# Substitutions in a minibinder against a putative pre-16S rRNA nuclease

The target is a bacterial putative pre-16S rRNA nuclease.

Target sequence: MNILGIDYGKKRIGLAWVDTDLGVVLPFGQFQTSDFRLQIGELVEKEKVDKIVIGLPIGLDGKENENTKSVQVFVEELKEQIDLPIEFVDERFSSRQADAMGGTVSRDEKSAMVILSSYLEQSKQSK

Starting binder sequence: MSALEKLEAIERELREEKRKVGPKLQKKYEQALHYVDWVKERVESPEGMSEADAEFYAMLVYMVLQKMKALRNQ

Backbone model:
Amino acid sequence: MNILGIDYGKKRIGLAWVDTDLGVVLPFGQFQTSDFRLQIGELVEKEKVDKIVIGLPIGLDGKENENTKSVQVFVEELKEQIDLPIEFVDERFSSRQADAMGGTVSRDEKSAMVILSSYLEQSKQSK
Amino acid sequence: MSALEKLEAIERELREEKRKVGPKLQKKYEQALHYVDWVKERVESPEGMSEADAEFYAMLVYMVLQKMKALRNQ
Repeated sequence: MNILGIDYGKKRIGLAWVDTDLGVVLPFGQFQTSDFRLQIGELVEKEKVDKIVIGLPIGLDGKENENTKSVQVFVEELKEQIDLPIEFVDERFSSRQADAMGGTVSRDEKSAMVILSSYLEQSKQSK
Repeated sequence: MSALEKLEAIERELREEKRKVGPKLQKKYEQALHYVDWVKERVESPEGMSEADAEFYAMLVYMVLQKMKALRNQ
């Protein structure tokens, strides 16, 4: 199955994807958020995406904040355009892994890669 | 060998392997080739890409190739 990982920001979005049969998480670019809203429907169709996984930025105290609300609004907008499962990943534990990757790809792409990797790791442990 | 040369070698091998597999795996090879094209466009863009970043992409694409070959051999 093809899973798209999204790191949402107010101005930019980072993307990663994986074919779960292969298990290699791939960076897939960054976009201006306004542009992505217009293109997500075509992207999902063209790339044969089966599921979306998106980071949910919750404060370290476990409380929702303005960033949390922004992601939730964005997801509701996505649901108007696409009919795919959308799952959240708690970002409290993923941001340090992105910083540790160094300067290979953009930070937004690294964050998306970590979000998707965290999802895959959690899925293995649920058995 | 440069990262671009590695990407081109991997691309050639993906095309060769694609000819040997059935329709289900052919779709996976097509997705991998599409991704290689996307990477090459970024490597060759006017903005450019550092050799370290290009090597990172080449490593990932190589891992994809090895996973594809493992699936074929099952």

Every structure and every effect on binding reported here comes from computation, not experiment.

Round 1. The binder substitutions Y57R and L71V, both in helix 3, together make no real difference to predicted affinity. Y57 rests against target P27 and V105 and hydrogen-bonds to target E109. Arginine gives up V105 but stays against P27, hydrogen-bonds to its backbone and forms a salt bridge with E109. The shorter V71 loses the hold that L71 has on target L22. A gain and a loss may be cancelling, and the starting design is retained.

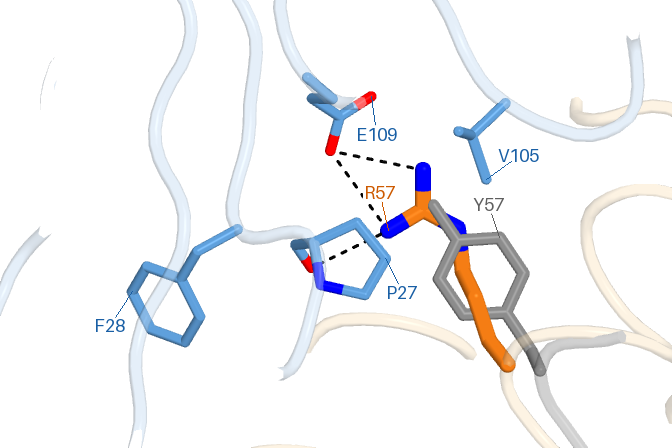
Y57R beside target P27, V105 and E109, with the old side chain in gray, the new one in orange and target residues in blue. These views use one predicted model apiece and draw its polar contacts as dashes; the text follows the consensus of the predictions, so the two can differ.

Round 2. The Y35W/D53Q variant is predicted to bind far less avidly than the starting design and is discarded. In binder helix 2, Y35 lies against target L26 and F28 and hydrogen-bonds to the backbone of target P27. Tryptophan preserves the packing but not the bond. In helix 3, Q53 meets target T104 as aspartate does, though without its charge. The missing hydrogen bond is a plausible cause, but either substitution could contribute.

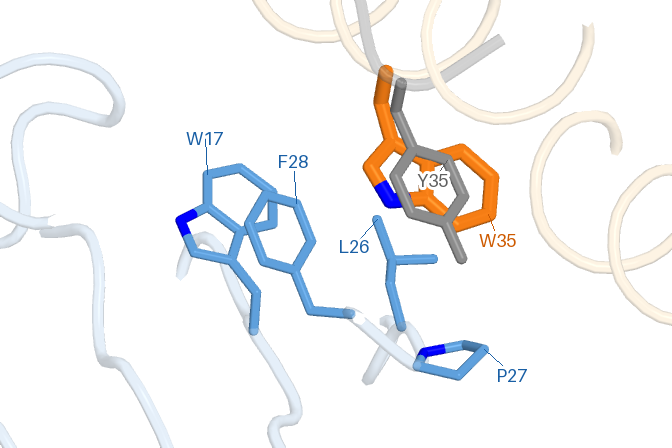
Y35W with target W17, L26, P27 and F28.

Round 3. R42H yields a binder expected to grip the target less firmly than the starting design. R42, in helix 2, forms a salt bridge with target E109, whereas the shorter, mostly uncharged histidine makes no lasting contact. This suggests that E109 favors a positive partner within reach. R42 stays.

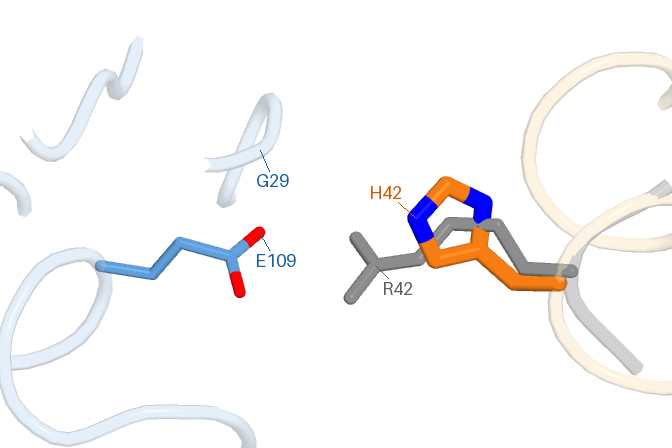
R42H with target G29 and E109.

Round 4. With Y35F and M63K, predicted affinity worsens. Phenylalanine still covers target L26 and F28 but lacks the hydroxyl needed to bond to the target backbone at P27. In helix 3, K63 takes over the methionine's contact with target V24, placing a charge near a nonpolar side chain. Either change could be costly, and neither is kept.

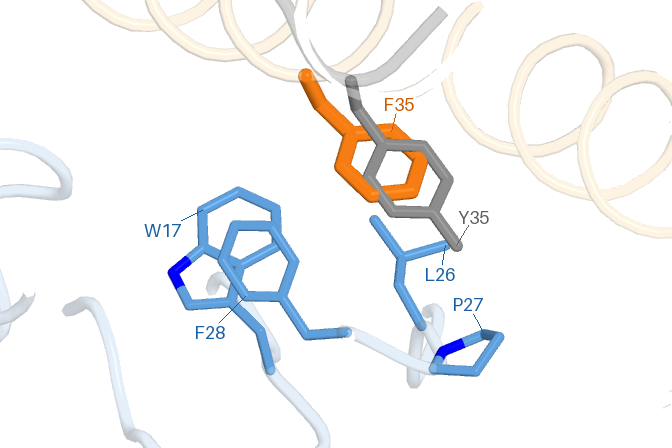
Y35F near target W17, L26, P27 and F28.

Round 5. D53E with M63V amounts to a downgrade in modelled binding. E53 still touches target T104, but its longer side chain brings a negative charge close to target E109, so repulsion is a reasonable explanation. V63 remains against target V24, which binder K67 now also reaches. A cost from the smaller valine cannot be excluded, and the starting design stands.

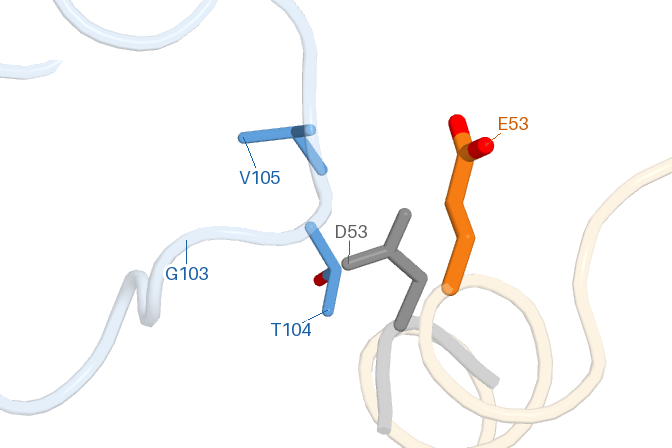
D53E beside target G103, T104 and V105.

Round 6. D53S and K67F together bring a large predicted loss of affinity. In the starting design, D53 sits against target T104 and K67, further along helix 3, against target L22. The variant cannot be placed reliably on the target, so there are no new contacts to explain the loss or assign it to one substitution. Both are dropped.

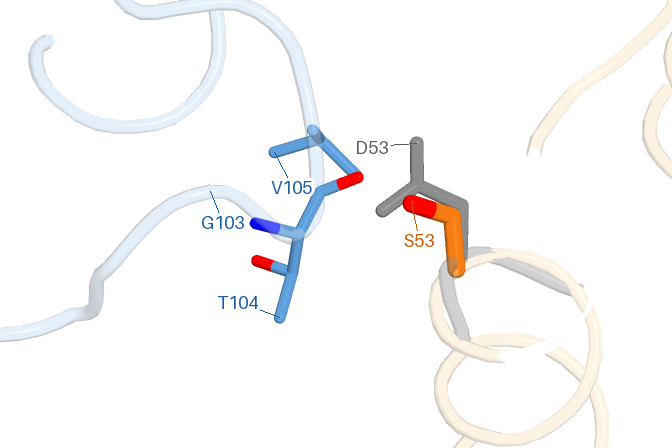
D53S with target G103, T104 and V105, the variant being overlaid on the earlier design's pose.

Round 7. The Y35L variant is expected to bind much less avidly than the starting design and is set aside. Its binding geometry is uncertain, but leucine has neither the ring that covers target L26 and F28 nor the hydroxyl that bonds to the P27 backbone. This single substitution shows that the prediction depends strongly on Y35. Since the tryptophan and phenylalanine variants also fall short, an aromatic ring alone may be insufficient.

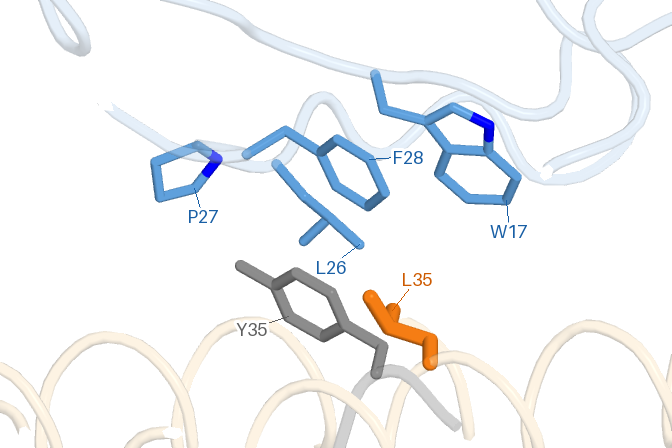
Y35L with target W17, L26, P27 and F28.

Round 8. Y57R alone yields a binder predicted to grip more firmly, and it becomes the best design so far. Arginine again replaces the hydrogen bond to target E109 with a salt bridge and bonds to the backbone of target P27, which probably outweighs its lost contact with target V105. Elsewhere, binder D53 picks up V105, L60 gains target V24, and V64 leaves target L26. The round 1 variant differs only by L71V, so shortening that leucine apparently cancels the benefit.

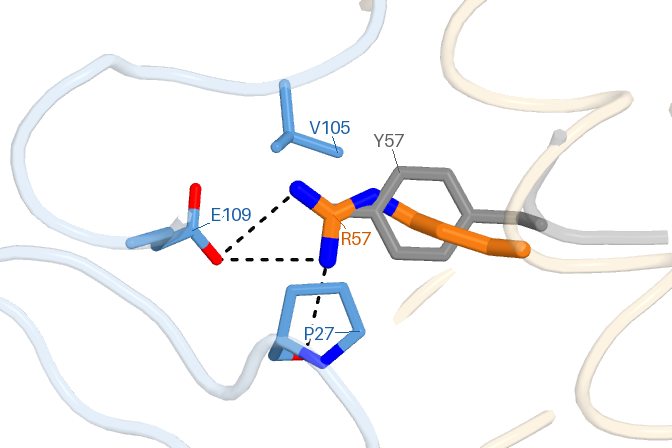
Y57R with target P27, V105 and E109.

Round 9. With Q31N and M63Q, predicted affinity improves, and both are carried forward. In the round 8 design, Q31 of helix 2 lies against target W17 and hydrogen-bonds to target E47. The shorter asparagine keeps W17 but loses the bond. Q63 touches target V24 as methionine does. These contacts do not explain the gain, and neither substitution is tested alone.

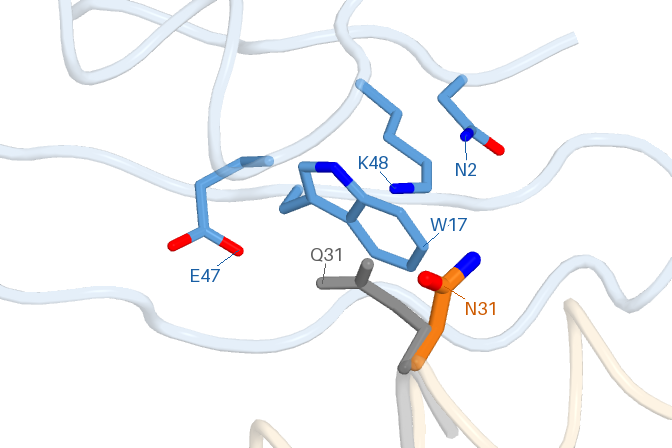
Q31N among target N2, W17, E47 and K48.

Round 10. H34R with M68I is a computed upgrade to binding, giving a new best design so far. H34, in helix 2, touches and hydrogen-bonds to target E47. The longer, positive arginine forms a salt bridge with E47, lies along target K46 and bonds to its backbone. In helix 3, I68 preserves the methionine's contact with target L22. The new polar contacts offer the more visible explanation, although isoleucine may also contribute.

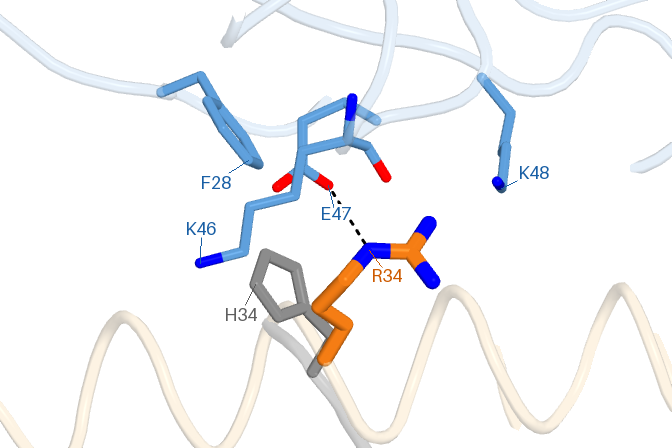
H34R with target F28, K46, E47 and K48.

Round 11. L60I with K67F gives a predicted loss of affinity relative to the best design so far. L60, in helix 3, spans target V24, L26 and P27. The β-branched isoleucine loses V24, while F67 reaches it and retains target L22. Packing also disappears between binder R34 and target K46, and between binder F56 and target M113. Either substitution may shift how the helices sit, and neither is adopted.

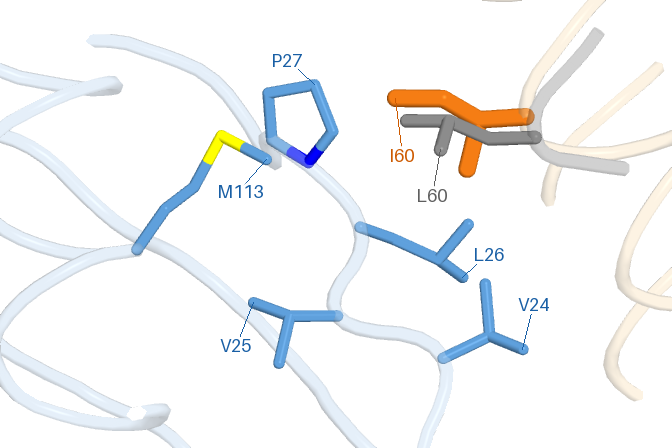
L60I with target V24, L26, P27 and M113.

Round 12. The I68L variant is predicted to bind about as well as the best design so far. Leucine rests on target L22, as isoleucine and methionine do, suggesting that this site accepts nonpolar side chains of differing shape. I68 is retained.

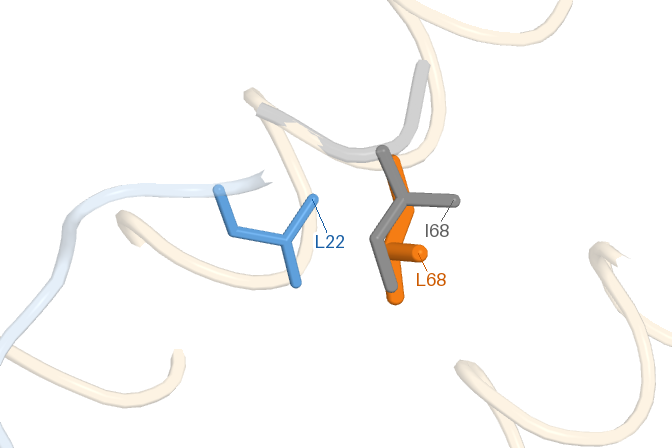
I68L beside target L22.

Round 13. K67S yields a binder expected to grip about as firmly as the best design so far. Serine still touches target L22 despite being much smaller, so the length and charge of lysine seem dispensable here. The substitution is not carried forward.

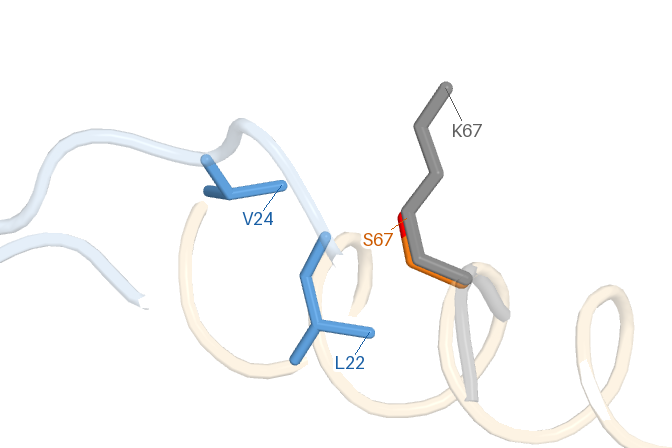
K67S with target L22 and V24.

Round 14. With S50D and F56Y, predicted affinity is maintained. S50, in a binder loop, hydrogen-bonds to target T104, and aspartate keeps that bond while adding some packing. In helix 3, Y56 lies against target V105 and M113 as phenylalanine does, with no new bond from its hydroxyl. The contacts are largely conserved, and neither substitution is kept.

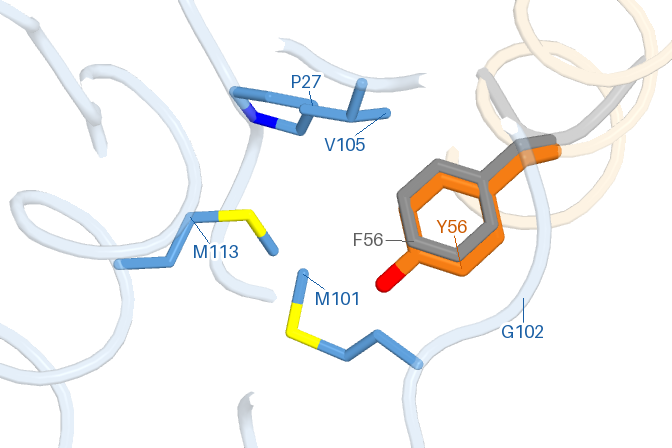
F56Y among target P27, M101, V105 and M113.

Round 15. K24Y with P46E is neutral for modelled binding. Neither original binder residue contacts the target consistently. Y24, in helix 2, gains a hydrogen bond to target D21, while E46, in a loop, remains unengaged. Binder K67 also reaches target V24. The new bond may add little because it competes with water, and the design is left unchanged.

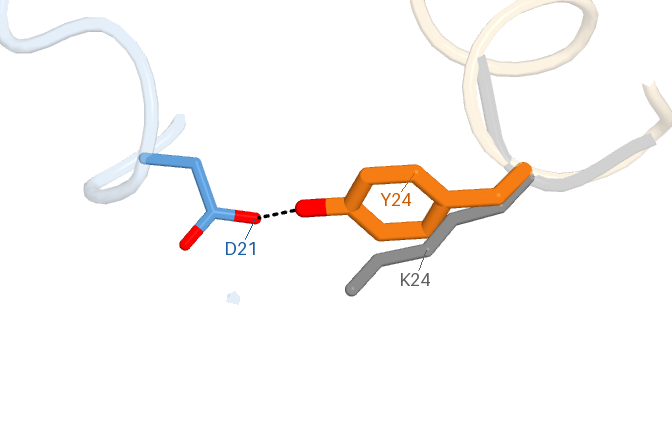
K24Y beside target D21.

Round 16. S50F and A52L make no appreciable difference to predicted affinity. F50 loses the serine's hydrogen bond and only grazes target T104, whereas L52, in helix 3, turns the alanine's marginal contact with T104 into steady packing. One change may offset the other, or both may matter little. Neither is retained.

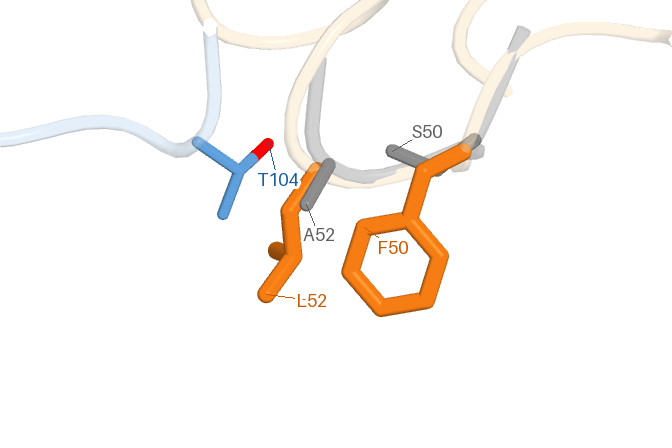
A52L and S50F around target T104.

Round 17. The W38H/S50P variant is expected to bind about as avidly as the best design so far and is not adopted. W38, in helix 2, covers target F28 and G29, while the smaller histidine instead hydrogen-bonds to target E47. P50 loses contact with target T104. The new bond may compensate for lost packing, and the tolerance of aspartate, phenylalanine and proline suggests that binder position 50 contributes little.

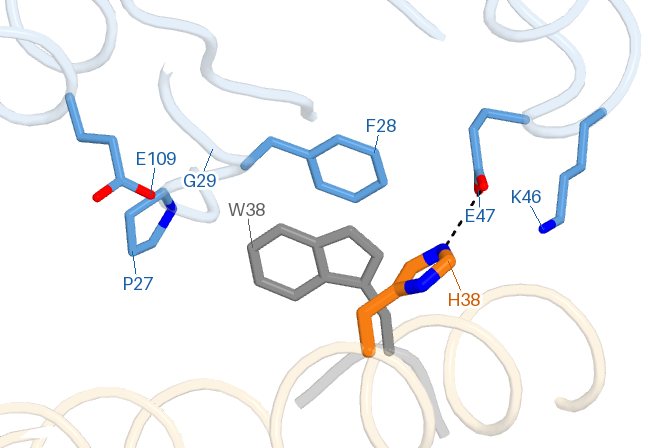
W38H with target F28, G29 and E47.

Round 18. R57E with L60I yields a binder predicted to grip far less firmly, and it is discarded. E57 loses the salt bridge to target E109 and the backbone bond to target P27, and only brushes P27 and V105. I60 retains just target L26. Binder N31 leaves target W17 and D53 leaves V105, although F56 gains P27 and K67 gains target V24. Charge reversal near E109 is a likely cause, but L60I also appears in the loss of round 11 and may share responsibility.

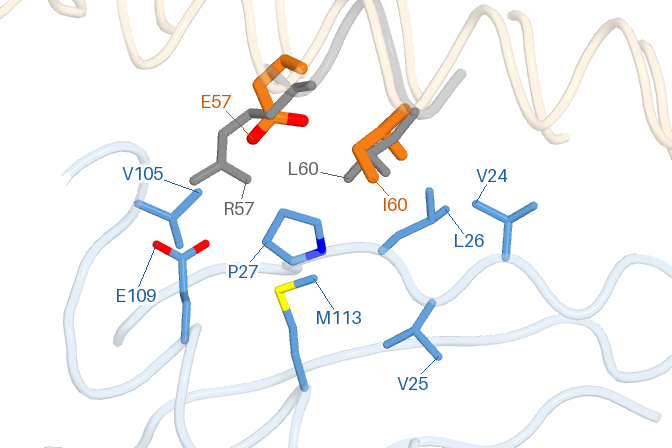
L60I and R57E with target V24, L26, P27, V105 and E109.

The best design overall is that of round 10, carrying Q31N, H34R, Y57R, M63Q and M68I. It is predicted to bind far better than the starting design, and its interface is modelled with confidence.

Final binder sequence: MSALEKLEAIERELREEKRKVGPKLQKKYENALRYVDWVKERVESPEGMSEADAEFRAMLVYQVLQKIKALRNQ

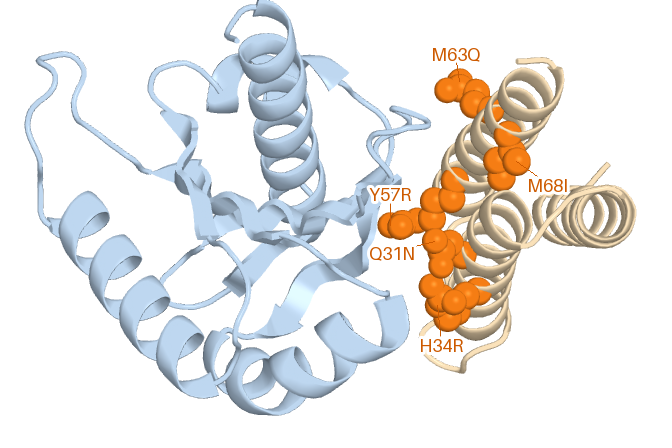
The whole final complex, with the target in pale blue, the binder in pale orange and side chains that differ from the start as orange spheres.

The predictions favor a binder that covers the target's nonpolar L22, V24, L26, P27 and F28 and meets its acidic residues with long, positive side chains. The clearest preferences are tyrosine at binder position 35 and arginine at 57, both bonding to the target P27 backbone, with R57 also pairing with target E109. Arginine is preferred to histidine at 42 in the starting design, although its salt bridge is absent from the final interface. Binder R34, facing target K46 and E47, is favored jointly with I68, as is N31 with Q63. Binder K28 pairs with target D19 and D21 but is never varied.

For packing, the predictions favor keeping leucine at binder position 71 and probably 60, an aromatic ring at 56 and an aliphatic side chain at 68. Positions 38 and 50 appear more tolerant, and 67 accepts serine. The predictions argue against replacing Y35, shortening L71 or bringing negative charge toward target E109. Replacements of D53, along with L60I and K67F, also warrant caution, although they are tested only in pairs.